# Shaping a minibinder against CheW

The target is the chemotaxis protein CheW from Oceanotoga: MSDIDLKKLTFKLDEEIFGISVCSVKTIIGMMNITRVPRTPNYVKGIINLRGKVIPVVDLRIKFEMKEKTYTERTCIIVVEIFNGDNQKLMGLIVDDVSEVITLTEESIESPPEYGLKIQDEFLIGMAKYKEKVIMLIDINKVLSVDEKNLIKDLGREE

The starting design is a 92-residue minibinder: GSVKGYDVAKIFEEVKKFVLARRIPGTDKYTVRVYNLSDTDPEKPNYIFEAEIDEIIEDSIPDYEKNALYIEGEYSNYVIYLKGNDVELVKQ

Folding the sequences together gives this model.
Amino acid sequence: MSDIDLKKLTFKLDEEIFGISVCSVKTIIGMMNITRVPRTPNYVKGIINLRGKVIPVVDLRIKFEMKEKTYTERTCIIVVEIFNGDNQKLMGLIVDDVSEVITLTEESIESPPEYGLKIQDEFLIGMAKYKEKVIMLIDINKVLSVDEKNLIKDLGREE
Amino acid sequence: GSVKGYDVAKIFEEVKKFVLARRIPGTDKYTVRVYNLSDTDPEKPNYIFEAEIDEIIEDSIPDYEKNALYIEGEYSNYVIYLKGNDVELVKQ
């Protein structure tokens, strides 16, 4: 178990607090114009041009069937690194707020509930109690299926 | 007023540091924090450095060879140096 595996960047989707491995985070940028790409799922908001790189942007609120809040000054895009087999790709995640980096202990992480979950619950690593809050810990590499990763891979390519 | 943020989130893997800068809500100021990724002691503070700077007006530029971050503020430019266990913010 690595020290970095217990370091989480926390963020909000609607009223829920999530955490991802800080090692997956490449940068955070403010909201910018997103170019819509036709014939993509509604949670694929489109693409952005970040310093010459074409990066697909996904709205996890829509993917998780959560309330989509109006953008505020806190709304931002977390640029994360994901893996599809041997390939490493960047993906932008629209989130309602980014809070902090926290350190968890293994004892504070509880297994996810076994009932009431949908078929994509394998991305949920667990839940952690941190001070007065419950944080949903997710593995960003597992949030998208292989087919969905192939979809966003094609969006980030130009030939 | 700017409606687009220039928040900072940069990992410096060699020195195991993470820099997070966020606008303070309702102001033109930013809070800059540096987190130590190598220390897992939950009794220690999450960040090892915190400062308030003026509005960040451009994308910040990391130098991973020097372990430094260059920040362009509205009134001043800043460099954050990540020197082993020390963090130094230099106003230019």
């Amino acid at each position: 178990m690595s020290d970095i595996d217990l370091k989480k960047l926390t963020f909000k989707l609607d009223e829920e607090i999530f955490g991802i491995s800080v090692c997956s985070v490449k940068t955070i940028i403010g909201m910018m114009n997103i170019t819509r790409v036709p014939r993509t799922p509604n949670y694929v908001k489109g693409i952005i041009n970040l310093r010459g790189k074409v990066i697909p942007v996904v709205d996890l609120r829509i993917k998780f069937e959560m309330k989509e809040k109006t953008y505020t000054e806190r709304t931002c895009i977390i640029v994360v690194e994901i893996f599809n087999g041997d390939n490493q790709k960047l993906m932008g995640l629209i989130v309602d707020d980014v809070s902090e980096v926290i350190t968890l202990t293994e004892e504070s992480i509880e297994s996810p509930p076994e009932y009431g979950l949908k078929i994509q619950d394998e991305f949920l690593i667990g839940m952690a109690k941190y001070k007065e809050k419950v944080i949903m810990l997710i593995d960003i590499n597992k949030v998208l299926s292989v087919d969905e990763k192939n979809l966003i891979k094609d969006l980030g390519r130009e030939e | 007023g700017s409606v687009k943020g220039y928040d900072v989130a940069k990992i410096f893997e060699e020195v195991k540091k993470f820099v997070l800068a966020r606008r303070i809500p309702g102001t033109d100021k930013y809070t800059v924090r540096v987190y130590n990724l190598s220390d897992t002691d939950p009794e220690k503070p999450n960040y090892i450095f915190e400062a308030e700077i003026d509005e960040i007006i451009e994308d910040s530029i990391p130098d991973y060879e020097k372990n430094a971050l260059y920040i362009e503020g509205e009134y001043s430019n800043y460099v954050i140096y990540l020197k082993g266990n020390d963090v130094e913010l230099v106003k230019q």

The site on CheW is built mostly from two strand segments, K26 to I29 and D97 to T103. Beside them, the target's V22, V25 and V101 form a hydrophobic patch, while its loops present the charged R51, E73 and R74. The starting binder lays its first strand along CheW T27 and I28, sets its own F18, Y35 and L37 around the patch, and pairs its D59 with CheW R51.

Every structure and every effect on binding here comes from a prediction model, so each is a plausible guess and none is a measurement. Each variant is made from the incumbent, the best design so far, and compared with it. Residues belong to the binder unless assigned to CheW or the target.

## The first strand and the loops

With K10H/L37E/D39M, predicted affinity is far lower than for the starting design. The binder cannot be placed reliably, so there are no new contacts to inspect. L37 originally rests against CheW K7 and V22, and a carboxylate beside that valine may be costly, though the swaps at strand position 10 and loop position 39 could also contribute.

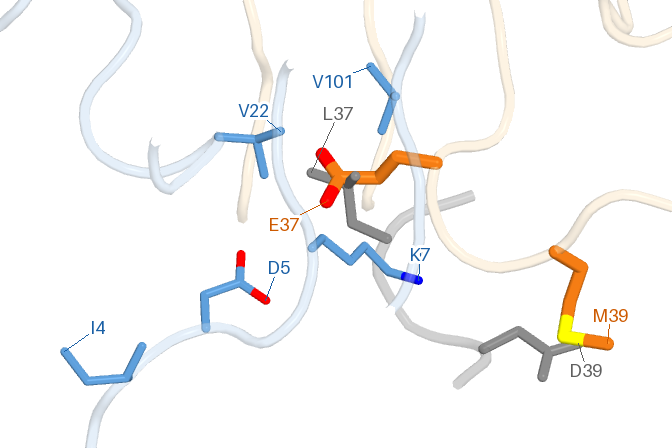
L37E/D39M near CheW K7, V22 and V101, with old side chains in gray, new ones in orange and target residues in blue. Only one of the repeated predictions is pictured each time, with dashes for its possible hydrogen bonds; some don't hold up in repeat predictions, and the text doesn't count them.

D7E/E13D/L37M is expected to reduce affinity sharply. In their loops, E7 gains hydrogen bonds to CheW T27 and I28, D13 only grazes the target, and M37 trades CheW V22 for I4. F18 loses CheW V25, and D39 and T40 lose their contacts too. The added bonds apparently cannot make up for disturbed packing around the patch, and the starting design stays.

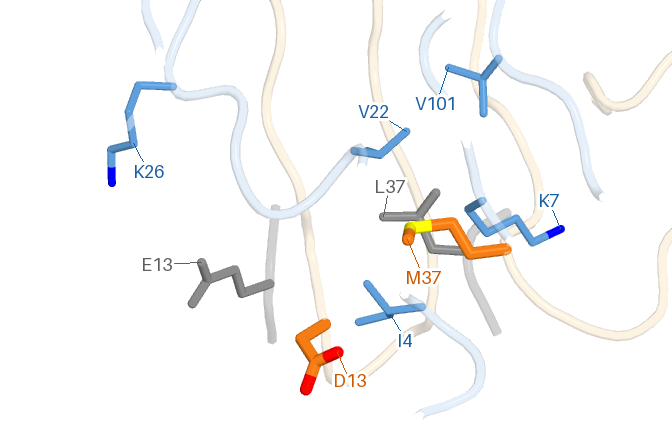
L37M/E13D with CheW I4, K7, V22 and K26.

V3R/K10Q is predicted to stabilize the complex and becomes the incumbent. Q10 removes a positive charge from beside CheW R51, while R3, in the N-terminal loop, just reaches CheW E73. D7 now forms a salt bridge with the target's R51, and the backbones of Y6 and V8 pair with CheW G30 and I28. Relief of repulsion plausibly lets the strand settle, although neither swap is tested alone.

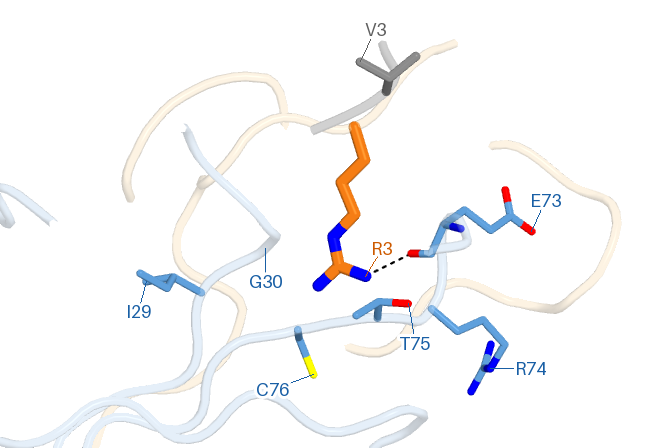
V3R beside CheW G30, E73 and R74.

The modelled interface deteriorates badly with R23H/N46V. On the second strand, H23 keeps the backbone bond to CheW R74 but loses arginine's salt bridge to CheW E73. In the loop, V46 gives up asparagine's hydrogen bond to CheW Y130 and its packing against the target's V101 and I102. The binder shifts and the pairing of Y6 and V8 breaks, suggesting that one or both polar side chains help position it.

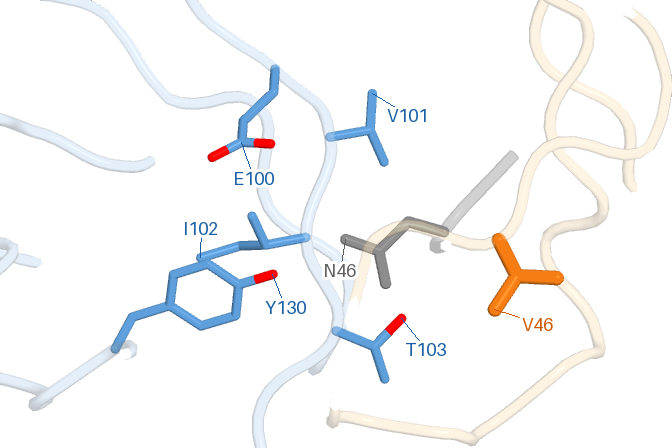
N46V near CheW V101, I102 and Y130.

## The hydrophobic patch and the strand edge

F18L/D41E is predicted to destabilize the complex severely. Phenylalanine covers CheW V22, V25 and V101 from the second strand, whereas leucine only brushes the target's L9, I28 and V101. The Y6 and V8 backbone bonds and the D7 salt bridge also go. Loop position 41 makes no lasting contact either way, so an underfilled patch is the likelier cause.

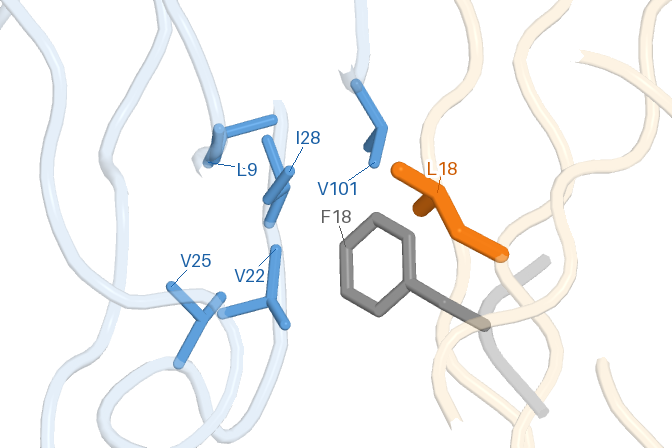
F18L among CheW L9, V22, V25, I28 and V101.

For K4S/V8I, predicted affinity is much lower. S4 loses only a glancing contact with CheW M31, but I8 loses valine's packing and backbone pairing with CheW I28, and the neighboring Y6 and D7 bonds disappear. The longer beta-branched side chain may sit awkwardly at this strand edge.

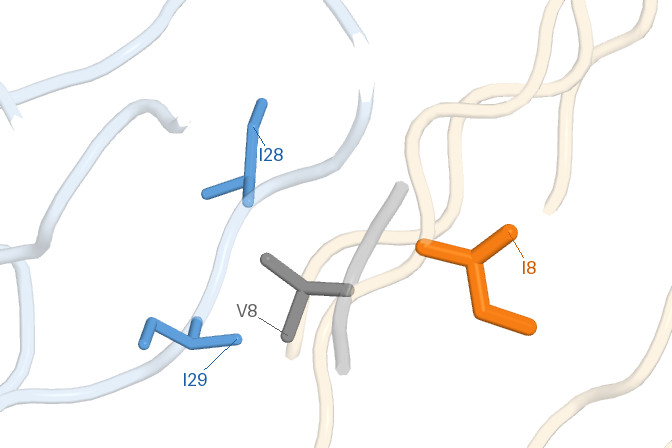
V8I beside CheW I28 and I29.

I11S/D59G is expected to reduce affinity. S11 hydrogen-bonds to the backbone of CheW V25 and K26, which isoleucine only skims, but G59 loses the salt bridge to CheW R51. That loss, perhaps with glycine loosening the fifth strand, seems to outweigh the new bonds.

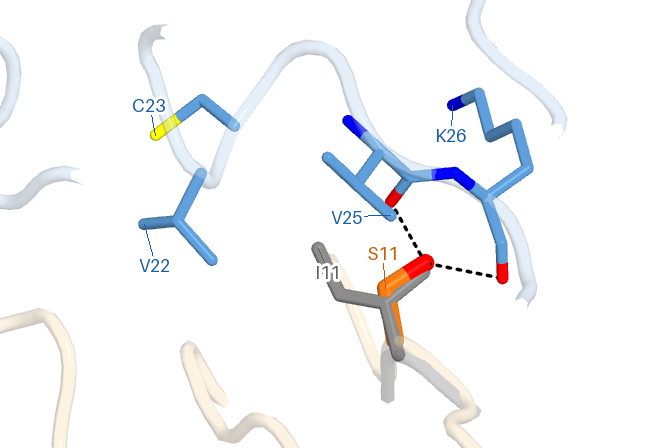
I11S with CheW V22, C23, V25 and K26.

## The fifth strand and the flanking loops

K44G/D59N gives a far lower predicted affinity. Loop position 44 has no stable target contact before or after, while neutral N59 keeps only a faint contact with CheW R51. D7 loses its bridge to the same arginine, and Y6 and V8 come unpaired. The missing charge is a reasonable suspect, though glycine could also unsettle the loop.

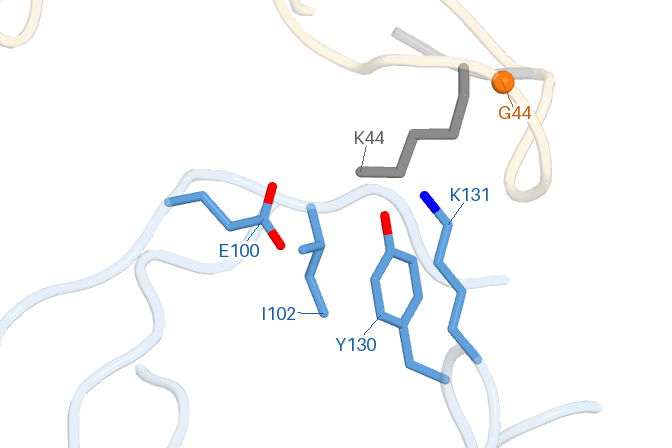
K44G with CheW E100, I102, Y130 and K131.

With L37A/D39E, the modelled interface deteriorates. Alanine is probably too short to replace leucine against CheW K7 and V22, and E39 no longer makes the backbone hydrogen bond to that lysine. The V3R/K10Q design remains the incumbent.

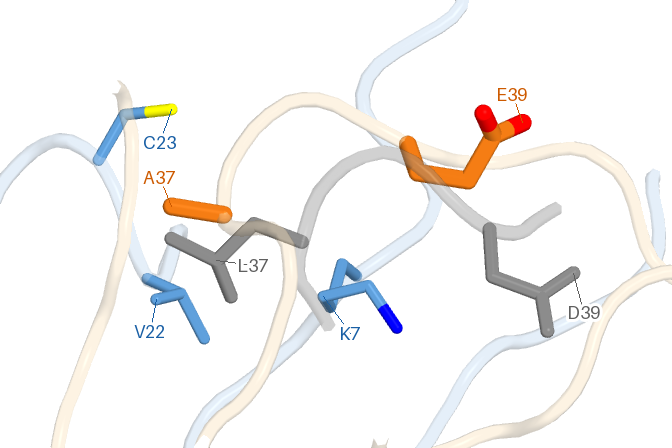
L37A/D39E near CheW K7, V22 and C23.

Y6S/V8F is expected to enhance affinity, and both swaps are carried forward. S6 hydrogen-bonds to the backbone of CheW G30 in place of the old main-chain pairing, while F8 has only slight contact with CheW I28. R3 gains backbone pairing with CheW M31, and D7 moves its salt bridge from the target's R51 to R74. A reseated N-terminal loop may be the benefit, since the local contacts at position 8 do not explain it.

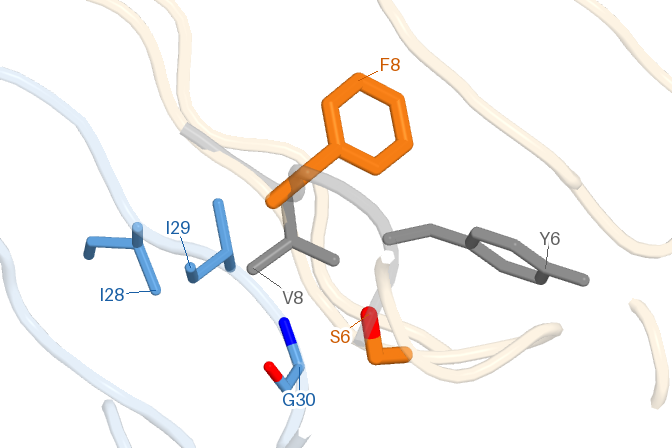
Y6S/V8F along CheW I28, I29 and G30, with the old binder laid onto the new pose.

## The valine patch and its polar rim

Predicted affinity is much lower for F18L/D59L/I61M. L18 gives up the three target valines except for a trace of contact with V101, and L59 cannot form the salt bridge to CheW R51. M61 does lie against that arginine, but this presumably cannot offset the combined loss of aromatic packing and charge pairing.

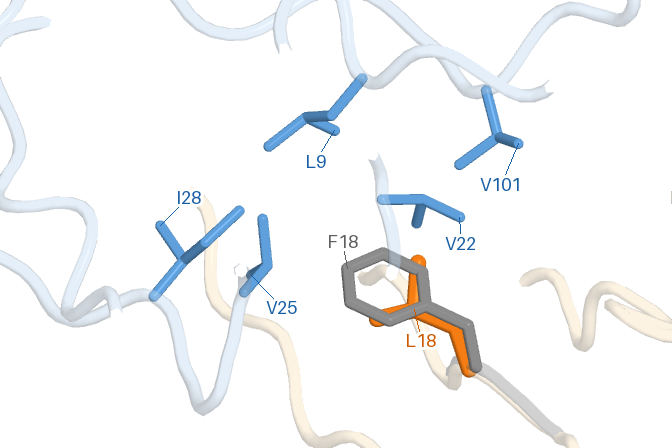
F18L with CheW V22, V25 and V101.

D39S/S60G leaves predicted affinity essentially unchanged, and the incumbent stays. Position 39 still bonds to CheW K7, and position 60 to CheW R51. Both hydrogen bonds use the binder's backbone, which probably explains why these smaller residues serve.

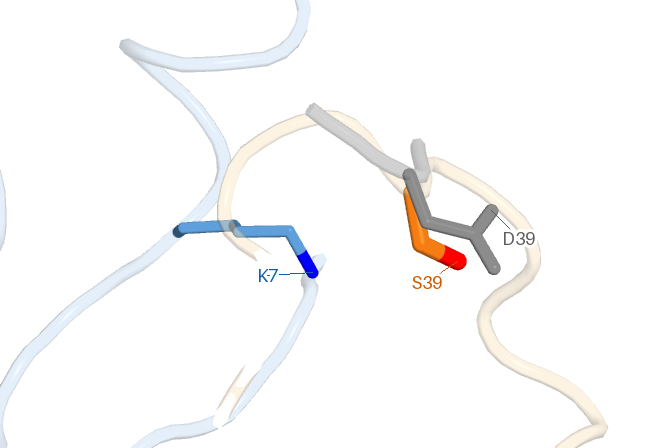
D39S beside CheW K7.

F18M/N46K is predicted to destabilize the complex. Of the target's three valines, M18 holds only V101. K46 gains a salt bridge to CheW E100, but approaches the like-charged CheW K131 and loses asparagine's contacts along the target's V101 to T103. Either swap could account for the decline.

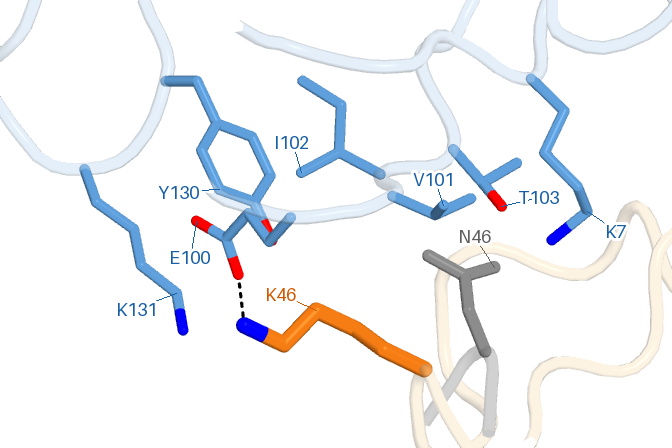
N46K near CheW E100, T103 and K131.

The modelled interface improves with I11R/N46D/A51S, which becomes the incumbent. R11 keeps the packing isoleucine has by now against CheW C23, V25 and K26, and adds hydrogen bonds to the target backbone. It also forms a salt bridge with CheW E81, while E13 leaves that like charge and loses its own bridge to CheW K26. D46 hydrogen-bonds to CheW T103 and Y130, and S51, on the fourth strand, stays out of the interface. Positions 11 and 46 are the likely contributors, but their shares cannot be separated.

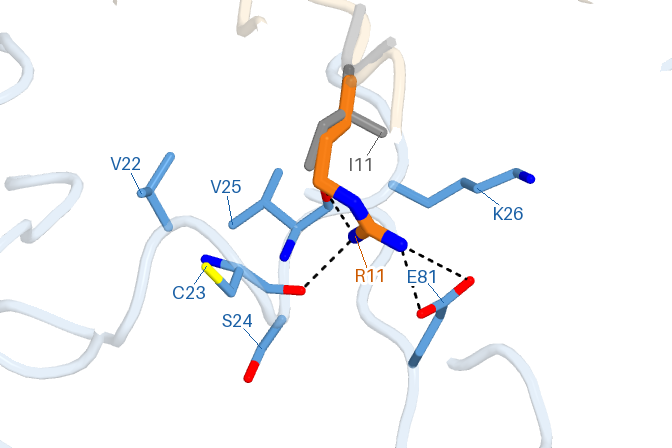
I11R with CheW C23, V25, K26 and E81.

## Charges around the first strand

D7K/L37N is expected to reduce affinity greatly. K7 gains a salt bridge to CheW D97 but turns the attraction to CheW R74 into repulsion, and polar N37 loses leucine's packing against CheW V22. The binder shifts, and S2 and R3 lose their contacts with the target's G30, M31 and E73. Weakening two loops together probably unseats it.

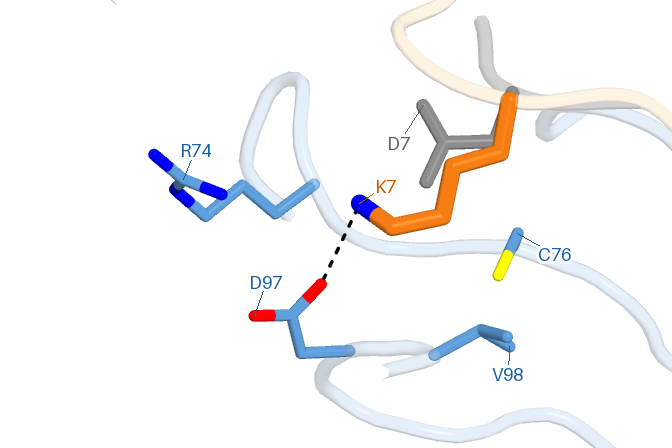
D7K among CheW R74, D97 and V98.

With R11K/Y35F, predicted affinity is about the same, so the incumbent is kept. K11 preserves the salt bridge to CheW E81 and the backbone pairing with CheW K26. On the third strand, F35 meets CheW V101 as tyrosine does, suggesting that the hydroxyl is dispensable.

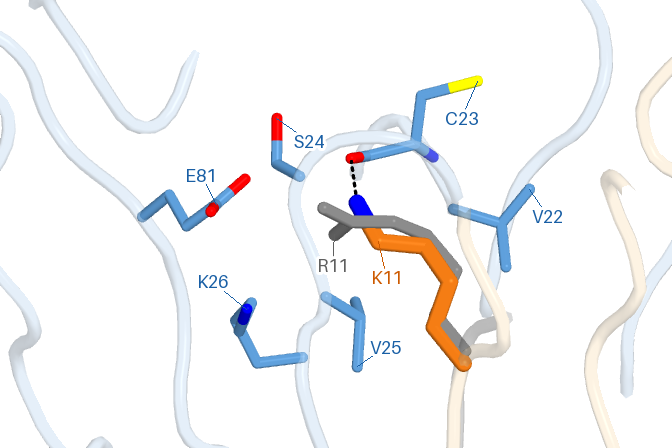
R11K beside CheW C23, K26 and E81.

## The whole interface

The best design carries V3R/Y6S/V8F/K10Q/I11R/N46D/A51S. Its interface is modelled with confidence, and its predicted affinity is far higher than the starting design's.

Its sequence is: GSRKGSDFAQRFEEVKKFVLARRIPGTDKYTVRVYNLSDTDPEKPDYIFESEIDEIIEDSIPDYEKNALYIEGEYSNYVIYLKGNDVELVKQ

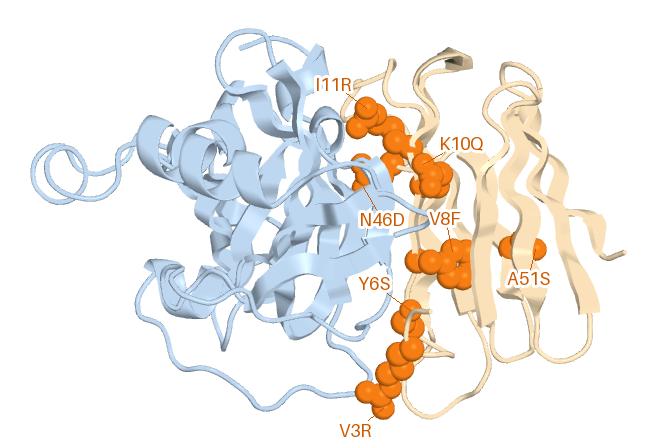
The final complex, with CheW in pale blue, the binder in pale orange and side chains that differ from the start as orange spheres.

Because the swaps always come in groups, the preferences at each position are inferences. The predictions favor a hydrophobic center, with phenylalanine at 18 spanning the target's valines, leucine at 37 against CheW V22, and either tyrosine or phenylalanine at 35 on CheW V101. Alongside, they favor backbone pairing with CheW K26, I28 and M31, supported by arginine at 3, serine at 6 together with phenylalanine at 8, and neutral glutamine at 10.

Around that center, the models favor a long basic side chain at 11 for CheW E81, aspartate at 7 for CheW R74, and aspartate at 59 for CheW R51. Position 46 suits aspartate or asparagine, which can hydrogen-bond near CheW T103 and Y130. Positions 39 and 60 work through their backbones and accept serine and glycine, respectively.

The predictions argue against leucine or methionine at 18, replacing leucine at 37, neutralizing 59, putting valine or lysine at 46, and lengthening the side chain or reversing the charge at 7. A new salt bridge or hydrogen bond is not expected to enhance affinity when the same variant gives up packing on the valine patch.